A two-helix minibinder against a Fibrobacter DUF6973 protein

The starting design is a 75-residue minibinder that lays two helices against a DUF6973 domain-containing protein from an unclassified Fibrobacter. All structures and binding outcomes here come from a prediction model, and none has been measured in the lab.

Target sequence: MGKFDSCDAVARIVFSHSYSCTSKAINFAEAIKNESPAQDDRGSWAGALRHVMWQADITSKHSAYIARKIGECHEVNYSPDTSKRFFSNLDDADSTADLLNNEIGRKNGLNRWYLTSKEQMLRALWEARTNGLFKVRQTPWGQYEVFREKMDDNTYRKHFDNVKRKLW

Starting binder: SIEELEEAIKDLENYVKQLEKPKKDYKKWVEKNKNSPKFDPEDAKQKIKNVESMIEDDRKVIKKLKEQLEKEKAQ

Backbone model:
């Protein structure tokens, strides 16, 4: 099926060489959370930005194919069909949002060999501002909806300045 | 699987090959622009160092993938 040992072997080997990308993505997400705390990372701006930046950075350094392999093996509730938008639980909604944001990140990383991980952080913020990222919200009846939201300009500027202050 | 390891090796070898031309072109651009008023020689030096380090790291990953492939073929 979709979760075989060789997928894990490829991901394991490349993950050890992409640890710097993962570590920087975690630091990026922590800066976002500290500036705009949320009760839950799942479906948040911090989670969305982490996946976009992470996948863009791996794509630029190793390839989109390798980034996809790592991203898919990383998701606990992996599903190849990301067309569903309404879920009965937060974890399934978050995994879908994560996979969709991973795809955005891979597109952003294509042909960007010259960008540093820090520049990929700023590009992820710009993507959130201009096209939006996938997030999760609870509907009035307790379902979880995956939706794409544009970051407002004030929030974008705050995160841009904060990331430059704390991580540059 | 053997097939997935072979795909990963082929993909990464192709990616390393694709990086050589942009690296060469950037070095030529640096030489042509080194006397421009806004040229930053330390930034240019760092970018060249970064892409060379990236290529070296990817070659190490290719070697490890090939070693794992040989181990799986022997099983």
């Amino acid at each position: 099926m979709g979760k075989f040992d060789s997928c894990d072997a490829v991901a394991r080997i490349v993950f050890s060489h992409s640890y710097s990308c993962t570590s920087k993505a975690i630091n990026f997400a922590e800066a976002i959370k500290n500036e705009s705390p949320a009760q839950d990372d799942r479906g948040s701006w911090a989670g969305a930005l982490r996946h976009v930046m992470w996948q863009a950075d791996i794509t630029s350094k190793h390839s989109a194919y390798i980034a996809r392999k790592i991203g898919e093996c990383h998701e606990v509730n992996y599903s190849p069909d990301t067309s569903k938008r309404f879920f009965s639980n937060l974890d399934d909604a978050d995994s879908t949002a994560d996979l969709l944001n991973n795809e955005i990140g891979r597109k952003n990383g294509l042909n960007r060999w010259y960008l540093t991980s820090k520049e990929q952080m700023l590009r992820a913020l710009w993507e959130a501002r201009t096209n939006g990222l996938f997030k999760v919200r609870q509907t009035p009846w307790g379902q979880y909806e995956v939706f794409r939201e544009k970051m407002d300009d004030n929030t974008y500027r705050k995160h841009f300045d904060n990331v430059k202050r704390k991580l540059w | 699987s053997i097939e997935e390891l072979e795909e990963a090796i082929k993909d990464l070898e192709n990616y390393v090959k694709q990086l050589e031309k942009p690296k060469k072109d950037y070095k030529k651009w640096v030489e042509k622009n080194k006397n421009s008023p806004k040229f930053d020689p330390e930034d240019a030096k760092q970018k060249i160092k970064n892409v060379e380090s990236m290529i070296e790291d990817d070659r190490k990953v290719i070697k490890k993938l090939k070693e794992q492939l040989e181990k799986e073929k022997a099983q």

The binder's first helix runs from the target's Ser6 and Val10, past Tyr65, Ser63 and His62, to Trp113. The second returns from Trp113 over Lys61 and His62 to His17 and Ile13. Each design makes one change to the running best, initially this starting binder.

We begin with D11E. The binder's Asp11, in the first helix, hydrogen bonds to the target's Ser63 and rests against Tyr65. Predicted binding is about the same, so Asp11 stays. Glutamate keeps the Tyr65 contact but loses the hydrogen bond, and the binder's Glu4 loses its salt bridge to the target's Lys69. Other small shifts in packing may compensate.

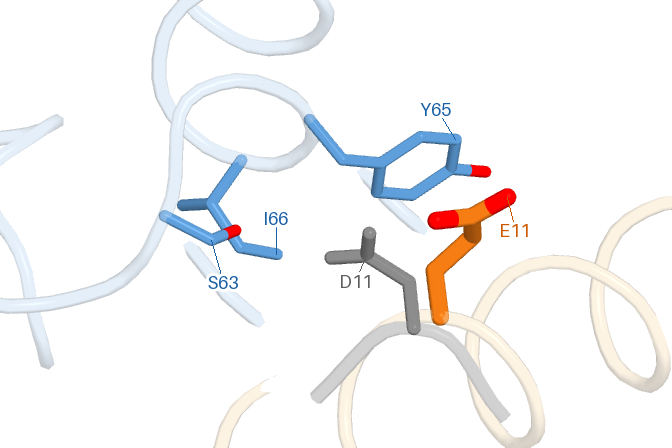
D11E beside Ser63, Tyr65 and Ile66, with the old side chain in gray, the new one in orange and target residues in blue. Each close-up shows one of several predicted models, with close polar atoms joined by dashes; the text follows the consensus of the predictions, so the two can differ.

E4R reverses a charge near the start of the first helix, where Glu4 hydrogen bonds to the target's Ser6 and pairs with Lys69. This design is a poorer predicted binder and is dropped. The model cannot place it with confidence, so there are no new contacts to read. Repulsion between arginine and Lys69 is plausible, since losing the salt bridge alone seemed tolerable with D11E.

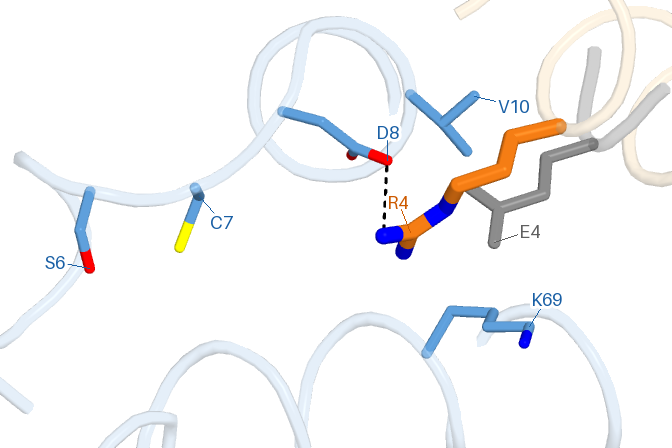
E4R with the target's Ser6, Val10 and Lys69.

M54N is in the second helix, where Met54 lies against the target's Lys61 and Trp113. The design is predicted to bind better and becomes the running best. Asn54 keeps Lys61 and trades Trp113 for His62. Nearby, the binder's Tyr15 now reaches Lys61, and its Asp57 forms a backbone hydrogen bond with the target's His17. A shorter, polar side chain may let both helices settle more closely around Lys61 and His62.

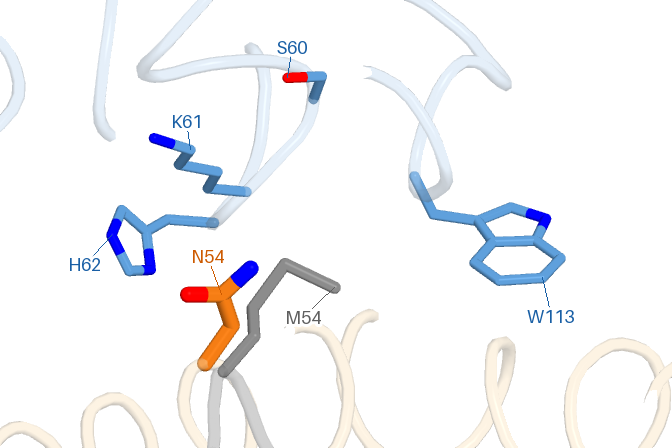
M54N among the target's Lys61, His62 and Trp113.

P22I replaces a first-helix proline that touches the target's Trp113. Predicted binding hardly moves, and the proline stays. Isoleucine touches the same tryptophan, which gains a contact with the binder's Lys47 and loses one with Leu19. The extra hydrophobic bulk seems to rearrange the packing without improving it.

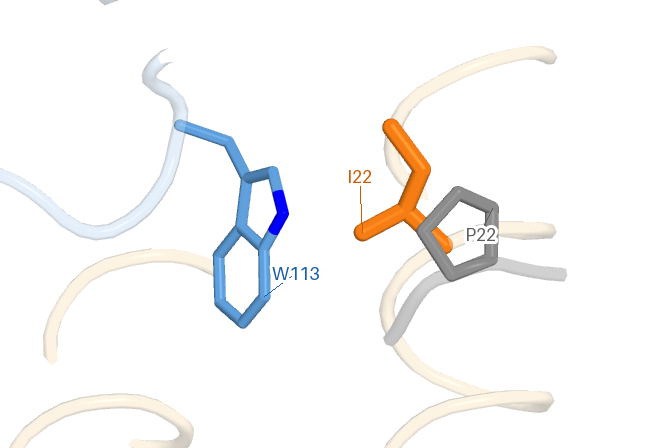
P22I next to the target's Trp113.

D58S shortens a second-helix aspartate that, in the running best, hydrogen bonds to the target's His17 and His62. The result is a predicted loss, so Asp58 remains. Serine still bonds to His62 and picks up the backbone of Lys61, but no longer bonds to His17. A neutral hydroxyl may be a poor substitute for a carboxylate between these histidines.

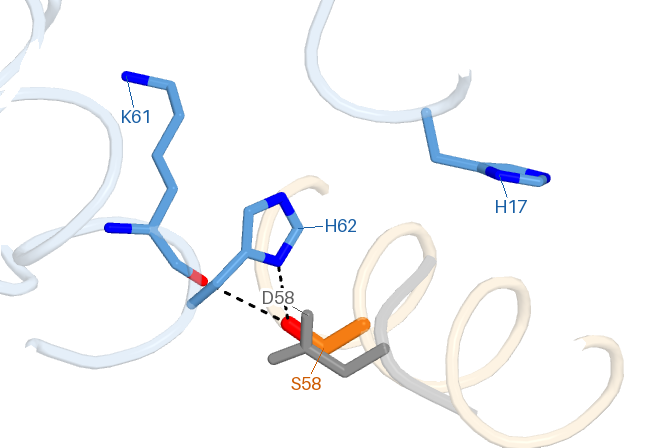
D58S with the target's His17, Lys61 and His62.

Y15L alters the middle of the first helix. Tyr15 lies across the target's Lys61, His62 and Ser63 and hydrogen bonds to the backbone of Ser60. Predicted binding is much weaker, and the change is discarded. No reliable placement emerges for this binder. Leucine lacks both the flat ring and the hydroxyl, and this design alone cannot tell us which matters.

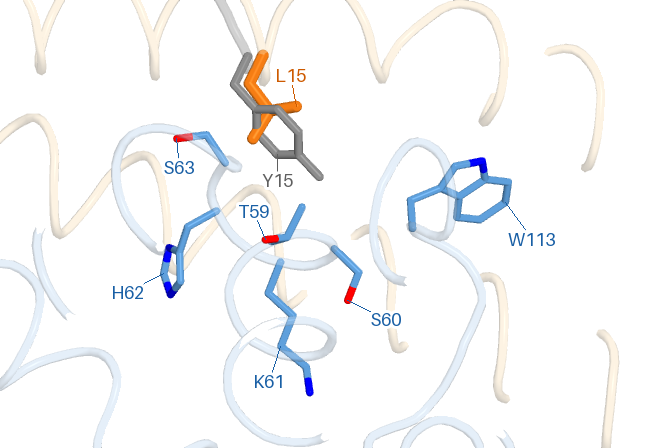
Y15L beside the target's Ser60, Lys61, His62 and Ser63.

K64Q changes a second-helix lysine that now only grazes the target's Ile13 and Ser16. The prediction is essentially level, and Lys64 is kept. Glutamine leans on the target's His17 and hydrogen bonds to it, while the binder's Asp58 gives up its own bond to that histidine. Exchanging one partner for another probably adds little.

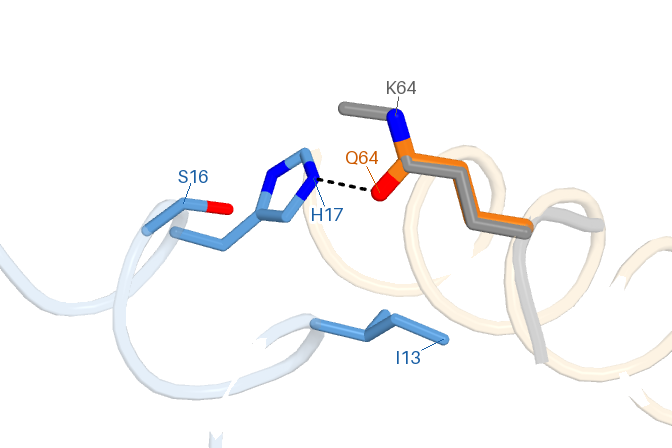
K64Q near the target's Ile13, Ser16 and His17.

D58Q puts a longer, neutral side chain in place of the aspartate linking the target's His17 and His62. It is expected to hurt badly and is not kept. Like serine, glutamine bonds to His62 and the Lys61 backbone but not to His17, and the binder's Tyr15 also loses touch with Lys61. That His17 bond also vanished with K64Q at no apparent cost, so the missing negative charge is the likelier shared cause. Glutamine's length may add crowding.

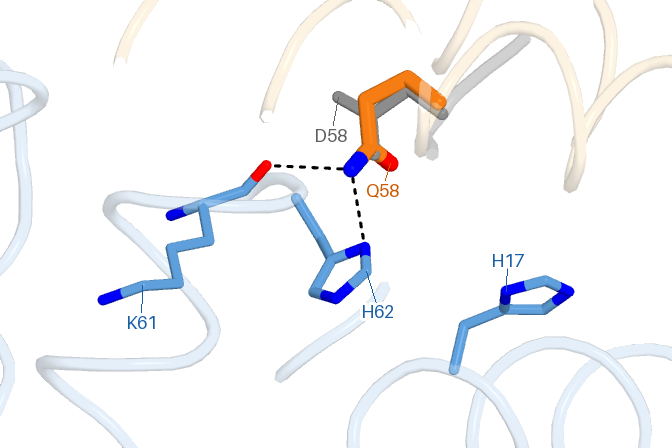
D58Q with the target's His17, Lys61 and His62.

Y15F removes just the hydroxyl from Tyr15, which bonds to the target's Ser60 backbone while the ring covers Lys61 through Ser63. This is a better predicted binder, and it takes over as the running best. Phenylalanine keeps the ring's contacts without the hydrogen bond. Taken with Y15L, this suggests that the aromatic ring is what counts. The hydroxyl's bond may not repay the cost of pulling it out of water.

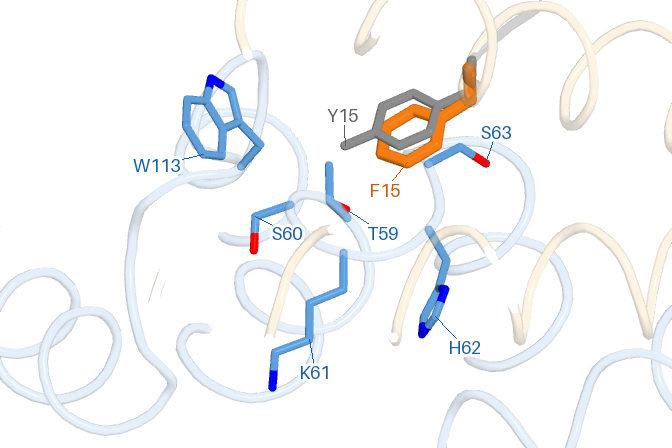
Y15F beside the target's Ser60, Lys61, His62 and Ser63.

P22D places an acid where Pro22 meets the target's Trp113. Predicted binding is stronger, so Asp22 joins Asn54 and Phe15 in the running best. Aspartate touches the same tryptophan, and the only other difference is that the binder's Asp58 loses its bond to the target's His17. These contacts do not explain the gain.

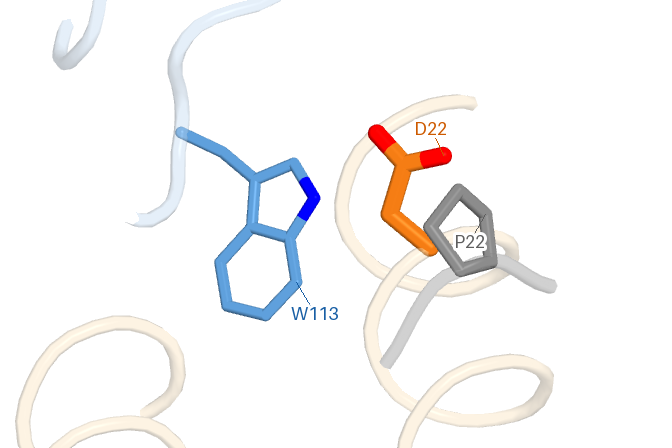
P22D next to the target's Trp113.

D57T swaps a second-helix aspartate that by now just brushes the target's His17. The design is predicted to bind about equally well, and Asp57 stays. Threonine contacts the target's His62, and the binder's Leu65 reaches Val10, without evident benefit. The acid seems less important here than at neighboring position 58.

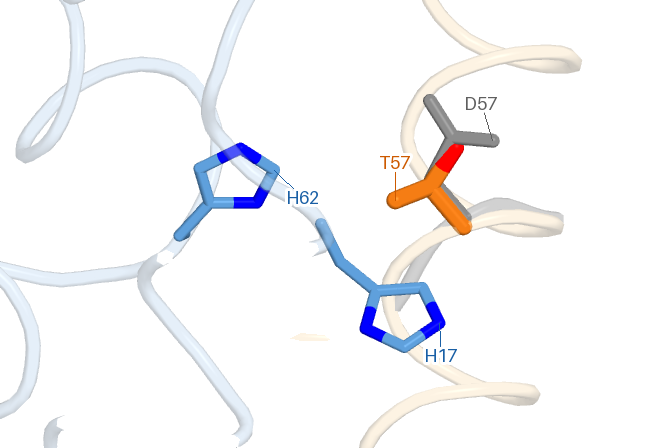
D57T near the target's His17 and His62.

E7W brings a large aromatic to the first helix, where Glu7 rests on the target's Tyr65. There is no clear predicted gain or loss, so the running best stands. Tryptophan touches Tyr65 and finds no other partner, which suggests that its extra surface goes largely unused.

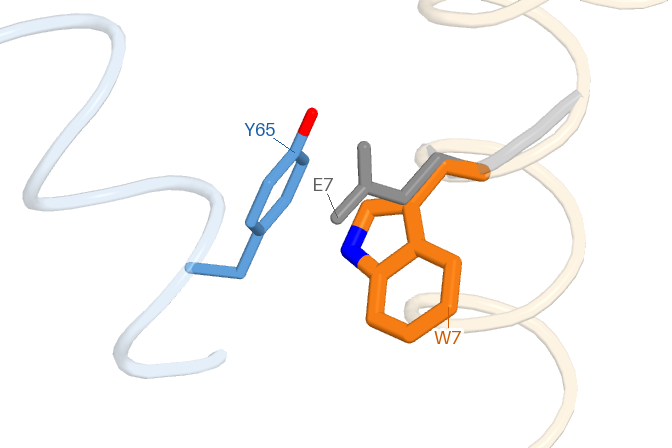
E7W against the target's Tyr65.

E7K reverses the charge of that same glutamate beside the target's Tyr65. Predicted binding is again about unchanged, and Glu7 remains. Lysine makes the same contact. With an acid, a base and an aromatic faring alike, this position probably needs only to offer the tyrosine some side-chain surface.

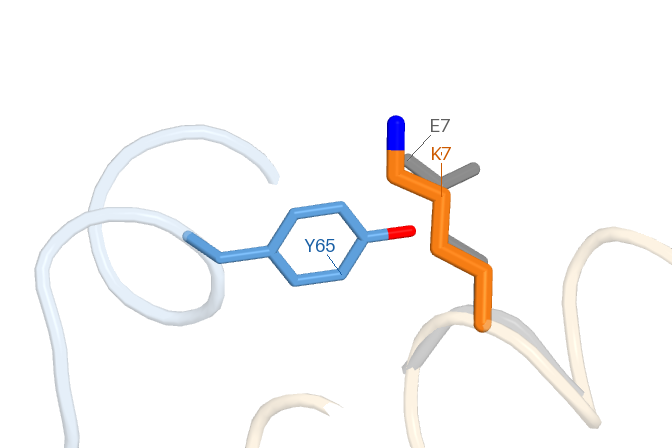
E7K against the target's Tyr65.

D22L makes position 22 hydrophobic, replacing the aspartate that touches the target's Trp113. The design is predicted to bind far worse and is set aside. Leucine still meets Trp113, and the binder's Leu65 gains a contact with Val10, so the contacts do not account for the drop. Since isoleucine brought no gain over proline either, the position may prefer a small polar residue despite its aromatic neighbor.

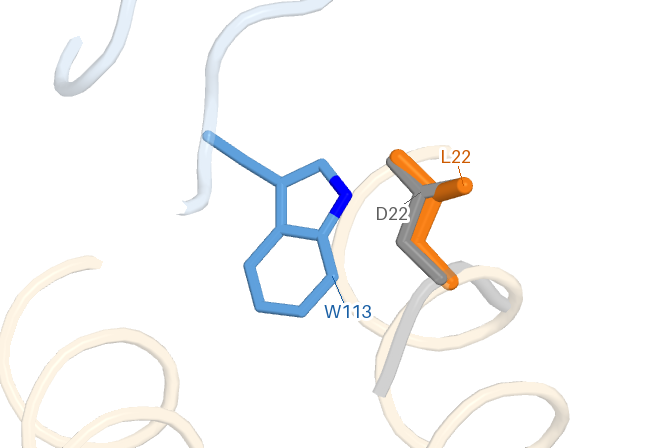
D22L next to the target's Trp113.

F15T puts a small polar residue in place of the ring covering the target's Lys61, His62 and Ser63. It is a poorer predicted binder, so Phe15 stays. Threonine scarcely reaches His62 and Ser63, and new contacts elsewhere with the target's Val10, Ile13 and Ile66 do not make up for it. As with leucine, the likely problem is the missing ring.

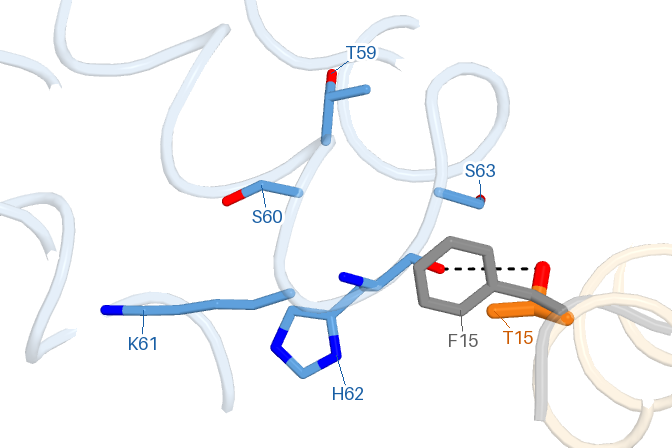
F15T beside the target's Lys61, His62 and Ser63.

The best design overall carries M54N, Y15F and P22D. It is a far better predicted binder than the start, and its interface is modelled with confidence.

Final binder: SIEELEEAIKDLENFVKQLEKDKKDYKKWVEKNKNSPKFDPEDAKQKIKNVESNIEDDRKVIKKLKEQLEKEKAQ

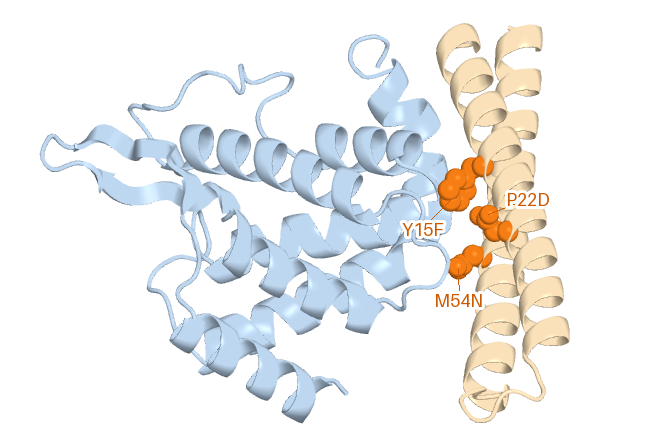
The final complex, with the target in pale blue, the binder in pale orange and the side chains that differ from the start as orange spheres.

For this target, the predictions favor a close fit around its Lys61, His62 and Ser63. On the binder, that means an aromatic ring at position 15, preferably phenylalanine, asparagine over methionine at 54, and aspartate at 58 to hydrogen bond with His62. Beside the target's Trp113 they favor aspartate at 22, with the binder's Tyr26 and Val51 also touching the tryptophan. The remaining packing includes positions never varied: the binder's Leu5 and Ala8 on Val10, Val61 on His17, and Leu65 and Gln68 on Ile13.

Binder positions 7, 11, 57 and 64 tolerate the changes tried. The predictions argue against removing the ring at 15, replacing the acid at 58 with serine or glutamine, and putting leucine at 22 or arginine at 4. They also caution against judging a change by its hydrogen bonds alone, since Phe15 gives one up and is predicted to bind better.